Computational redesign of a minibinder against a thioredoxin domain-containing protein from Cytophagales

The target was a thioredoxin domain-containing protein from Cytophagales, and the binder was a minibinder of 92 residues.

Target sequence: MKLKKLLIFTSLIVGMAACGPKQMKNAPAFTFENVAGKKQSLTDFKGKYVLLHFWTTACRSCRKDFPKIEEYYGEIKGKEFELVAINVGEGLKASEKFQKKFGLTFPMLGDVQGVTEDLYNLEAFPTNVFIAPDGKIIRTIVGPVIDKNQVEVVINQHKKKG

Starting design, the first running best: MSWEEKVRELRRVLEEEFEILRRLVSPEDADYLKAMFEQMVNYRKRAQDGAEAERLLRKLYRIQMAEVAEINNPEVERRYIRVFEAARRIFA

Backbone model:
């Protein structure tokens, strides 16, 4: 058997393994308290498209964007869509403060220990992670998601593939 | 130096520097700087040794430096860098 045929097989195997971008990953599991002190897990939102919004009080755009986020959430919630804001590394009082200040109606969870920073490989804030109804990550956007069109494009593109 | 003594020293350094910094910036920017300093303390709570503390602080530096740059004040930036380096030395 000539060496050239073996190299062709090796290249074919490597090529198949490099299809990583189209291979969706399960979103890392979590359980955190909301501002009311009730524990919520990612699996509580199974069957919906979920936008995880990771934020901190040290993030200017995070603070400024809440009114815009509440506006589009009020337009699209309950249509197989949920938004879950996760405060990274701060106490629940930080989330309560902004919930009251802006009248926010989406779930706000406290990752008090900051574990999602490594779990979701967060390198900047805000970071927005779209999760399909089956729990797989379908898109990560580093930066603001402040418009319902940004949300609907991601959801509609995933539905077309399904 | 014990981990508790390191945390206490970090808080002292942060409090001293914050009193200077809040006079150099708007009340809004002071509030962001205070939130950043609280993050430095909280990252220490996650670390289990000096190597982990260094990794977490370096990651935090990259994140916070983007926010510090928006203040657009060279003295604030210089003092923030000094505080960050002091935090690294305390937990080295």
């Amino acid at each position: 058997m000539k060496l050239k045929k073996l190299l062709i097989f090796t290249s074919l195997i490597v090529g198949m393994a490099a299809c990583g971008p189209k291979q969706m990953k399960n979103a890392p599991a979590f359980t955190f308290e909301n501002v009311a002190g009730k524990k919520q897990s990612l699996t509580d939102f199974k069957g919906k498209y979920v936008l995880l919004h990771f934020w901190t009080t040290a993030c200017r755009s995070c603070r400024k964007d809440f009114p815009k986020i509440e506006e589009y959430y009020g337009e699209i919630k309950g249509k197989e869509f949920e938004l879950v804001a996760i405060n990274v590394g701060e106490g629940l009082k930080a989330s309560e403060k902004f919930q009251k200040k802006f009248g926010l109606t989406f779930p706000m969870l406290g990752d008090v220990q900051g574990v999602t920073e490594d779990l979701y490989n967060l390198e900047a804030f805000p970071t927005n992670v779209f999760i399909a109804p089956d729990g797989k990550i379908i898109r990560t956007i580093v930066g603001p998601v402040i418009d319902k069109n940004q949300v609907e494009v991601v959801i509609n593109q995933h539905k077309k593939k399904g | 130096m014990s981990w508790e003594e390191k945390v206490r020293e970090l808080r002292r350094v942060l409090e001293e520097e914050f009193e200077i910094l809040r006079r150099l910036v708007s009340p809004e920017d002071a509030d962001y700087l205070k939130a950043m300093f609280e993050q430095m303390v909280n990252y220490r709570k996650r670390a289990q040794d000096g190597a982990e503390a260094e990794r977490l602080l370096r990651k935090l530096y990259r994140i916070q430096m983007a926010e510090v740059a928006e203040i657009n004040n060279p003295e604030v930036e210089r003092r923030y860098i000094r505080v960050f380096e002091a935090a690294r030395r305390i937990f080295a």

Both the structures and the effects on binding described here were computed, by modelling each complex and scoring its interface, and none was measured.

The first round combined A35R + R55D. Engineered into the running best, the pair was predicted to loosen binding to the target severely, and it was not carried forward. Ala35, on the binder's second helix, had packed against Thr57 and Ala58 in a target loop. Arg35 kept those contacts but brought its positive charge close to the target's Arg63. On the third helix, Arg55 had formed a salt bridge with the target's Asp118, and Asp55 made no steady contact in its place. Like charges facing each other at both positions probably explain much of the loss, although the two mutations were not separated.

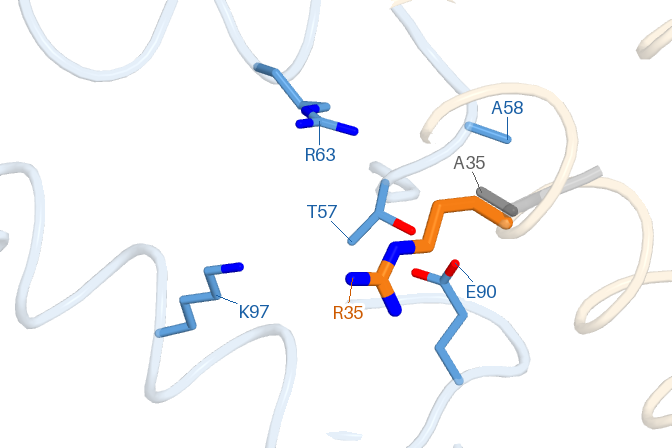
Close-up of A35R with the target's Thr57, Ala58, Arg63, Glu90 and Lys97; the old side chain is gray, the new one orange and the target's residues blue. Throughout, dashed lines are the polar contacts of just the one model drawn; the text counts only contacts that most of the models share.

The second round tested D29T + A35G. Against the running best, still the starting design, the pair likely lost on binding by a wide margin, and it was dropped. Asp29, on helix 2, had formed a salt bridge with the target's Arg60, whereas Thr29 touched nothing steadily. Gly35 kept only a faint contact with Thr57 and Glu90. The binder's Tyr32 and Asp31 also lost contacts with the target's arginines, and a few new contacts nearby did not make up for this. The likely cause is the loss of a negative charge facing Arg60 together with the loss of the small methyl group at position 35.

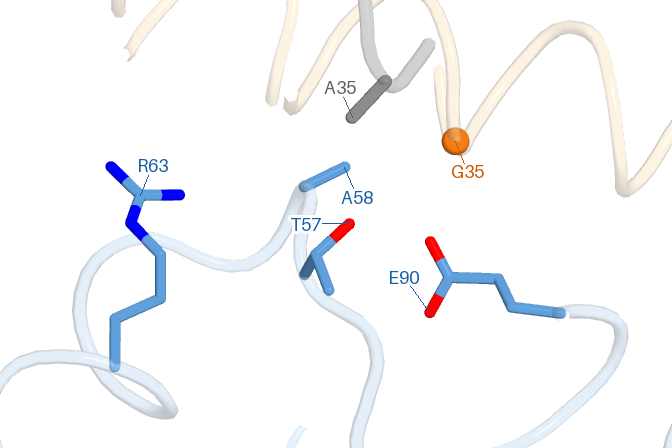
Close-up of A35G with the target's Thr57, Ala58, Arg63 and Glu90.

The third round joined Y43M + A69K. Scoring of the pair against the target placed it below the running best, a plain predicted loss, and the starting design was retained. Tyr43, on helix 2, had hydrogen-bonded to the target's Glu117 and packed against it. Met43 could not form that hydrogen bond through its side chain and only grazed Gln113. Residue 69, on helix 3, had no steady target contact before or after. The lost contact with Glu117 is therefore the likelier cause, but the pairing leaves this unproven.

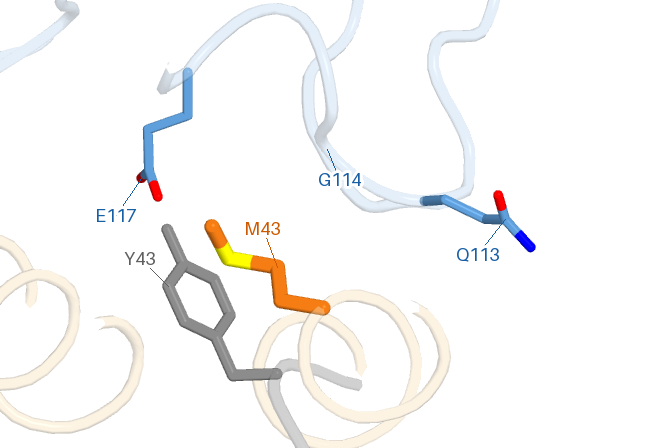
Close-up of Y43M with the target's Gln113, Gly114 and Glu117.

The fourth round returned to position 43 with Q39I + Y43M. The pair was likely, relative to the running best, beneficial for binding the target; the predicted gain was plain, and both mutations were carried forward. Gln39, on helix 2, had made only slight contact with Thr56 and Ala58 of the target, while Ile39 packed against Thr56, Gly89 and Glu90. This time Met43 settled against Gly114 and Glu117. The binder's Asn42 and Arg46 also gained packing, on Val112 and Val115 respectively, and Arg46 added a salt bridge with Asp118. A greasy side chain at position 39 probably suited this surface better than a polar one that was hardly used. Met43 had been part of a losing pair without Ile39, so its own share of the gain remains open.

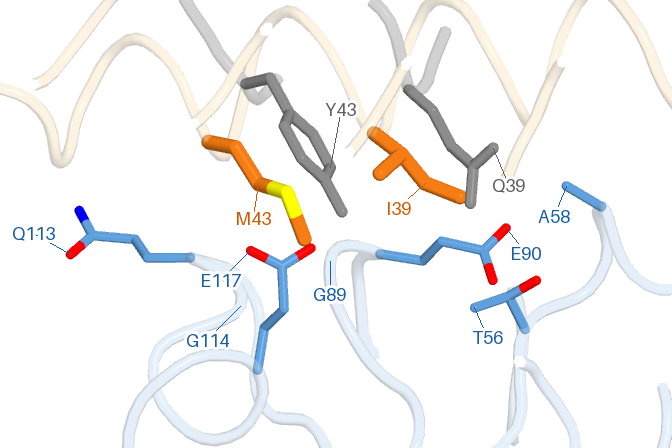
Close-up of Q39I and Y43M with the target's Thr56, Ala58, Gly89, Glu90, Gln113, Gly114 and Glu117.

The fifth round tested Y32P + I71V. Engineered into the new running best, the pair was predicted to loosen binding to the target, and it was set aside. Tyr32, on helix 2, had packed against Ala58, Arg60 and Arg63 of the target; Pro32 kept only Ala58. The salt bridge between the binder's Asp31 and Arg63 was lost as well. Residue 71, at the end of helix 3, brushed Arg60 equally weakly as Ile or Val. Proline fits poorly within a helix, which may account for the disturbance around position 32.

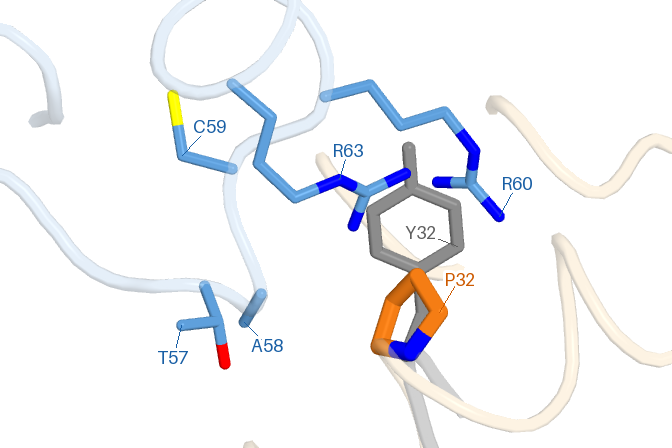
Close-up of Y32P with the target's Thr57, Ala58, Cys59, Arg60 and Arg63.

The sixth round paired R46H + R55A. Against the running best, the double mutant likely lost on binding, and heavily, so neither mutation was kept. Arg46, near the end of helix 2, had hydrogen-bonded to the backbone of Gln113 and Gly114, packed against the same loop, and formed salt bridges with Glu117 and Asp118. His46 retained only a hydrogen bond to Glu117. Ala55 lacked the charge with which Arg55 had paired with Asp118. The inferred reason is that two positive charges were removed or weakened opposite an acidic patch of the target.

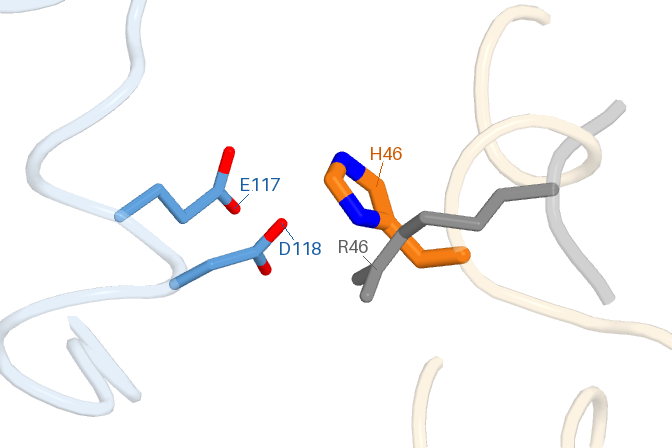
Close-up of R46H with the target's Glu117 and Asp118, the old binder being laid onto the new pose.

The seventh round made a single mutation, N72G, in a loop of the binder. Scoring of N72G against the target placed it level with the running best, which was left unchanged. Neither Asn72 nor Gly72 made a steady contact with the target, so a neutral prediction is unsurprising.

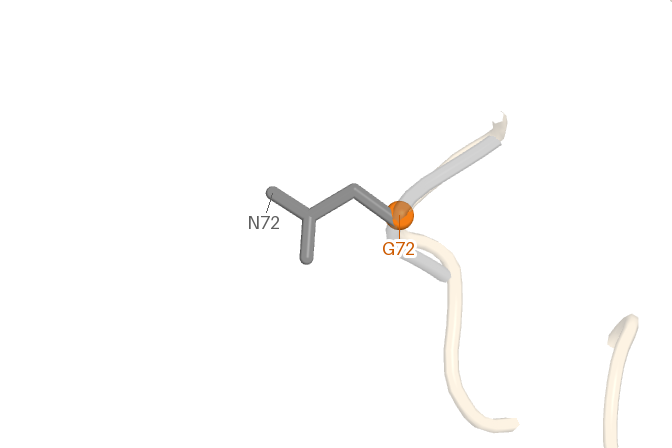
Close-up of N72G, with no target residue close enough to be drawn.

The eighth round combined E38W + K59Y. The pair was likely, relative to the running best, strongly detrimental to binding the target, and it was rejected. Glu38, on helix 2, had barely met Gly89. Lys59, on helix 3, had done much more: it packed against Glu117 and Glu123, formed a salt bridge with Glu123, and hydrogen-bonded to the backbone of Glu117 and Leu122. The model could not place the variant reliably on the target, so its new contacts cannot be read. Loss of the lysine's charge and the bulk of the new tryptophan are both plausible causes.

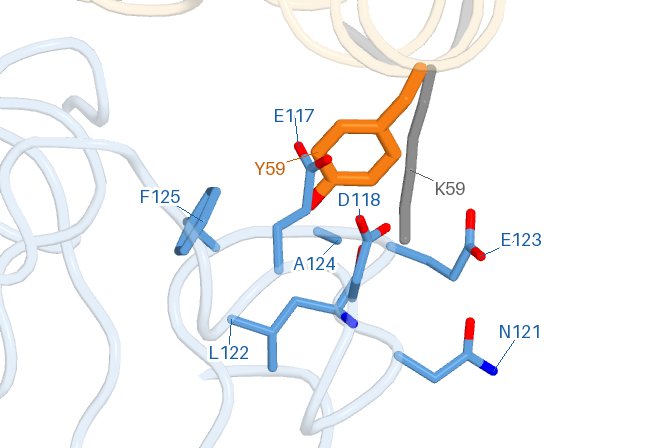
Close-up of K59Y with the target's Glu117, Asp118, Asn121, Leu122, Glu123, Ala124 and Phe125, the variant being laid onto the earlier design's pose.

The ninth round introduced L56Y + R62N, both on helix 3. Engineered into the running best, the pair was predicted to loosen binding to the target, a plain loss, and it was discarded. Tyr56 gained a hydrogen bond to the target's Asp118, where Leu56 had made only marginal contact. Asn62, however, lost the salt bridge that Arg62 had formed with Glu123, and Lys59 lost its own salt bridge with the same residue. One new hydrogen bond probably did not repay the loss of charge pairing at Glu123.

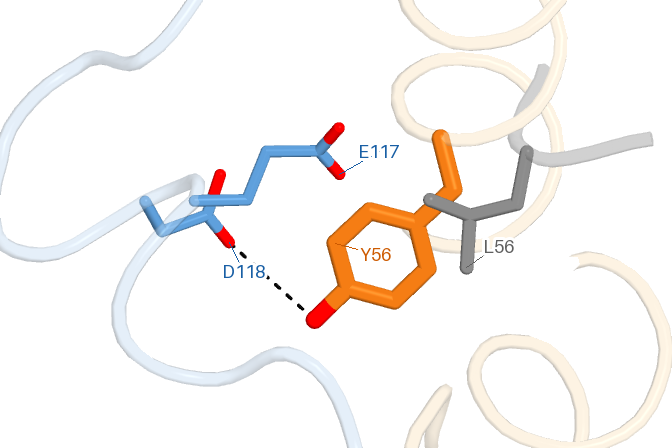
Close-up of L56Y with the target's Glu117 and Asp118.

The tenth round tested A47P + Q64F. Against the running best, the pair likely won on binding by a plain margin, and both mutations were carried forward. Residue 47 lies in a loop of the binder and touched no target residue as Ala or as Pro. Gln64, on helix 3, had likewise made no steady contact, but Phe64 packed against the target's Ala58. Arg46 gave up some of its contacts, including the salt bridge with Asp118. The new aromatic contact is a likely contributor, although an effect of the loop proline on the binder itself cannot be excluded.

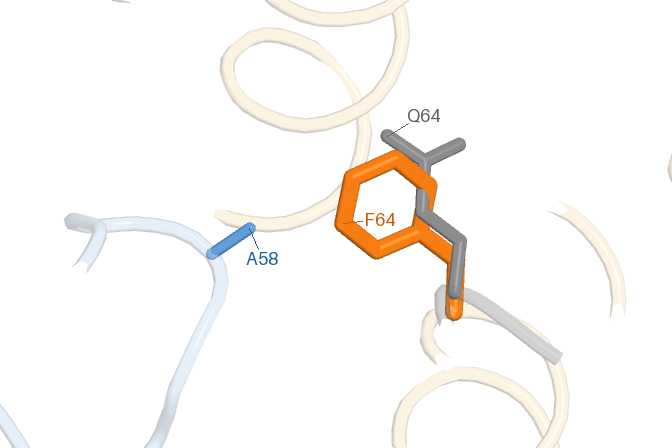
Close-up of Q64F with the target's Ala58.

The eleventh round tested N42F alone. Scoring of N42F against the target placed it far below the running best, and Asn42 was retained. Asn42, on helix 2, had hydrogen-bonded to the backbone of the target's Gly89 and packed against Val112. With Phe42 the model gave no trustworthy placement of the binder. Phenylalanine is larger and cannot form that side-chain hydrogen bond, which is the probable reason for the failure.

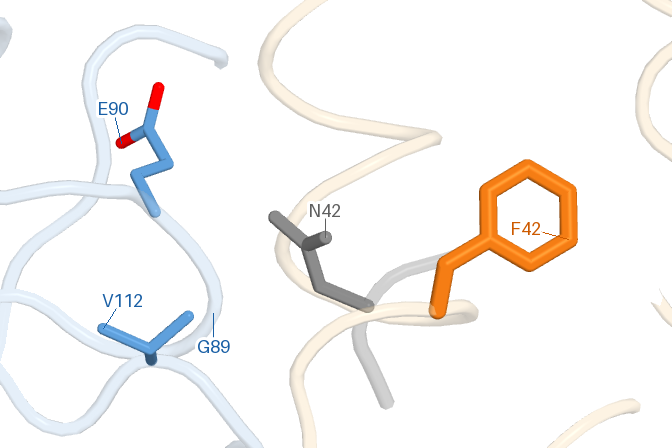
Close-up of N42F with the target's Gly89, Glu90 and Val112, the variant being laid onto the earlier design's pose.

The twelfth round tested R44S, also on helix 2. The mutation was likely, relative to the running best, beneficial for binding the target, a plain gain, and Ser44 was carried forward. Neither Arg44 nor Ser44 steadily touched the target. Elsewhere, Arg46 regained a hydrogen bond to the backbone of Gln113 and packed against Gly114, while Leu56 lost its packing on Glu117. These small shifts do not clearly explain the improvement.

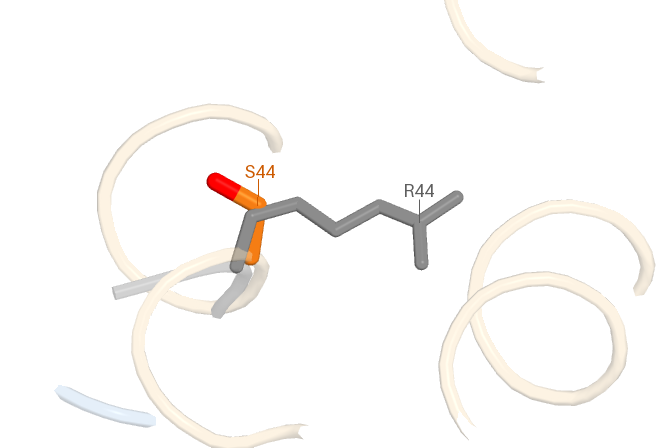
Close-up of R44S, with no target residue close enough to be drawn.

The thirteenth round combined R46W + K59Q. Engineered into the running best, the pair was predicted to loosen binding to the target greatly, and it was not adopted. Trp46 packed against Gln113 but lost the hydrogen bonds to the loop backbone and the salt bridge with Glu117. Gln59 still reached Glu117 and the backbone of Leu122, yet no longer formed salt bridges with Glu117 and Glu123. As in the sixth round, the likely cause is the removal of positive charge facing the target's acidic residues.

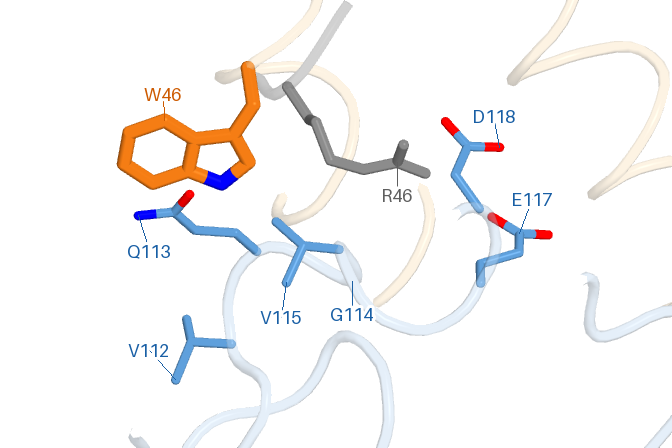
Close-up of R46W with the target's Val112, Gln113, Gly114, Val115, Glu117 and Asp118.

The fourteenth round tested D31E + Y32I. Against the running best, the pair likely tied on binding, and the running best stood. Glu31 kept the salt bridge with the target's Arg63, and Ile32 still packed against Ala58 and Arg60, though no longer against Arg63. The acidic charge and a greasy side chain were both preserved, which probably explains the small effect.

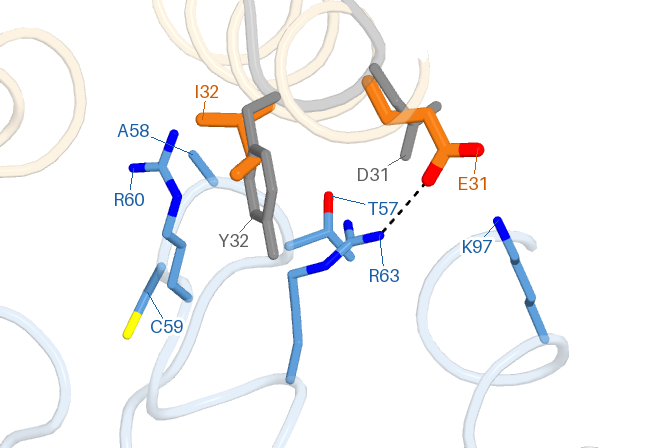
Close-up of Y32I and D31E with the target's Thr57, Ala58, Cys59, Arg60, Arg63 and Lys97.

The fifteenth round tested E38T. Scoring of E38T against the target placed it level with the running best, and it was not carried forward. Both Glu38 and Thr38 only skimmed Gly89, so little was at stake in the modelled contacts.

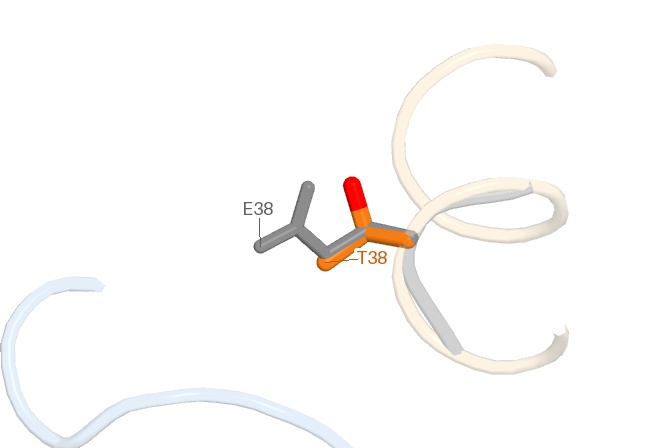
Close-up of E38T, with no target residue close enough to be drawn.

The sixteenth round paired E67Q + E70Y on helix 3. The pair was likely, relative to the running best, neutral for binding the target, and it was left out. Glu67 had formed a salt bridge with Arg60 and packed against Cys59 and Arg60. Gln67 replaced the salt bridge with hydrogen bonds to Arg60, and Tyr70 packed against Arg60 as Glu70 had done. Polar and aromatic contacts with the arginine may have offset the lost charges.

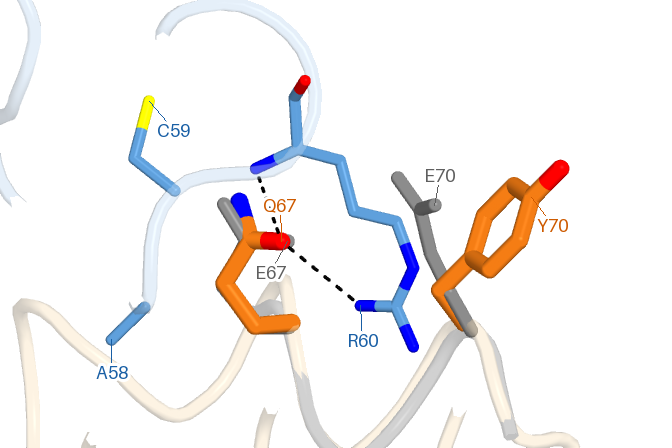
Close-up of E67Q and E70Y with the target's Ala58, Cys59 and Arg60.

The seventeenth round tested Y32L + A35D. Engineered into the running best, the pair was predicted to preserve binding to the target, and the running best was again unchanged. Leu32 packed against Ala58 and Arg60. Asp35 gained a hydrogen bond to Thr57 and a salt bridge with Arg63, but it sat close to the like-charged Glu90, and Asp31 lost its own salt bridge with Arg63. These gains and losses may have roughly cancelled.

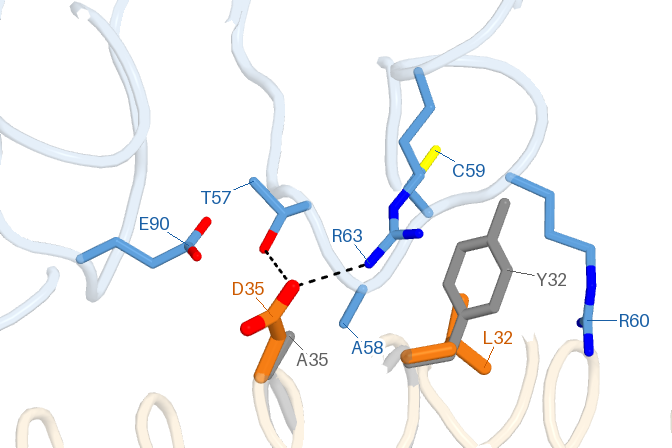
Close-up of Y32L and A35D with the target's Thr57, Ala58, Cys59, Arg60, Arg63 and Glu90.

The overall best was therefore the design from the twelfth round, which carried Q39I + Y43M + R44S + A47P + Q64F and was predicted to bind far better than the starting design.

Final design: MSWEEKVRELRRVLEEEFEILRRLVSPEDADYLKAMFEIMVNMSKRPQDGAEAERLLRKLYRIFMAEVAEINNPEVERRYIRVFEAARRIFA

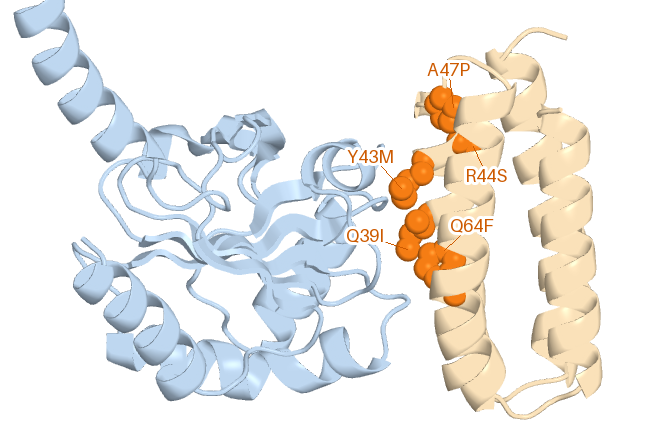
The whole final complex, with the target in pale blue, the binder in pale orange and the side chains that differ from the start shown as orange spheres.

Taken together, the predictions favor a binder whose charges complement two parts of this target. Facing the target's Arg60 and Arg63, helix 2 carries acidic residues at positions 29 and 31. Glu served as well as Asp at 31, while losing the acid at 29 was part of a heavy predicted loss. On helix 3, position 67 tolerated Gln and position 70 tolerated Tyr when changed together, so contact with Arg60 there need not be charged. Facing Glu117, Asp118 and Glu123, the binder favors positive side chains at 46, 55, 59 and 62. Every replacement tried at these four positions belonged to a losing pair, so the group is better supported than any single member.

Between these charged regions, the predictions favor close packing. Position 32 accepted Tyr, Ile or Leu in neutral pairs, but Pro appeared in a losing one. Position 35 is best kept small, or possibly acidic, and a positive charge there is best avoided. Ile39 and Phe64 each came with a predicted gain and new packing, and Met43 is favored only alongside Ile39. Asn42 should be kept, since the single change to Phe was predicted to be severely harmful. Positions 38 and 72 tolerated the single changes to Thr and Gly, whereas Ser44 helped without a clear contact-based reason, a reminder that residues away from the interface can also matter to a prediction.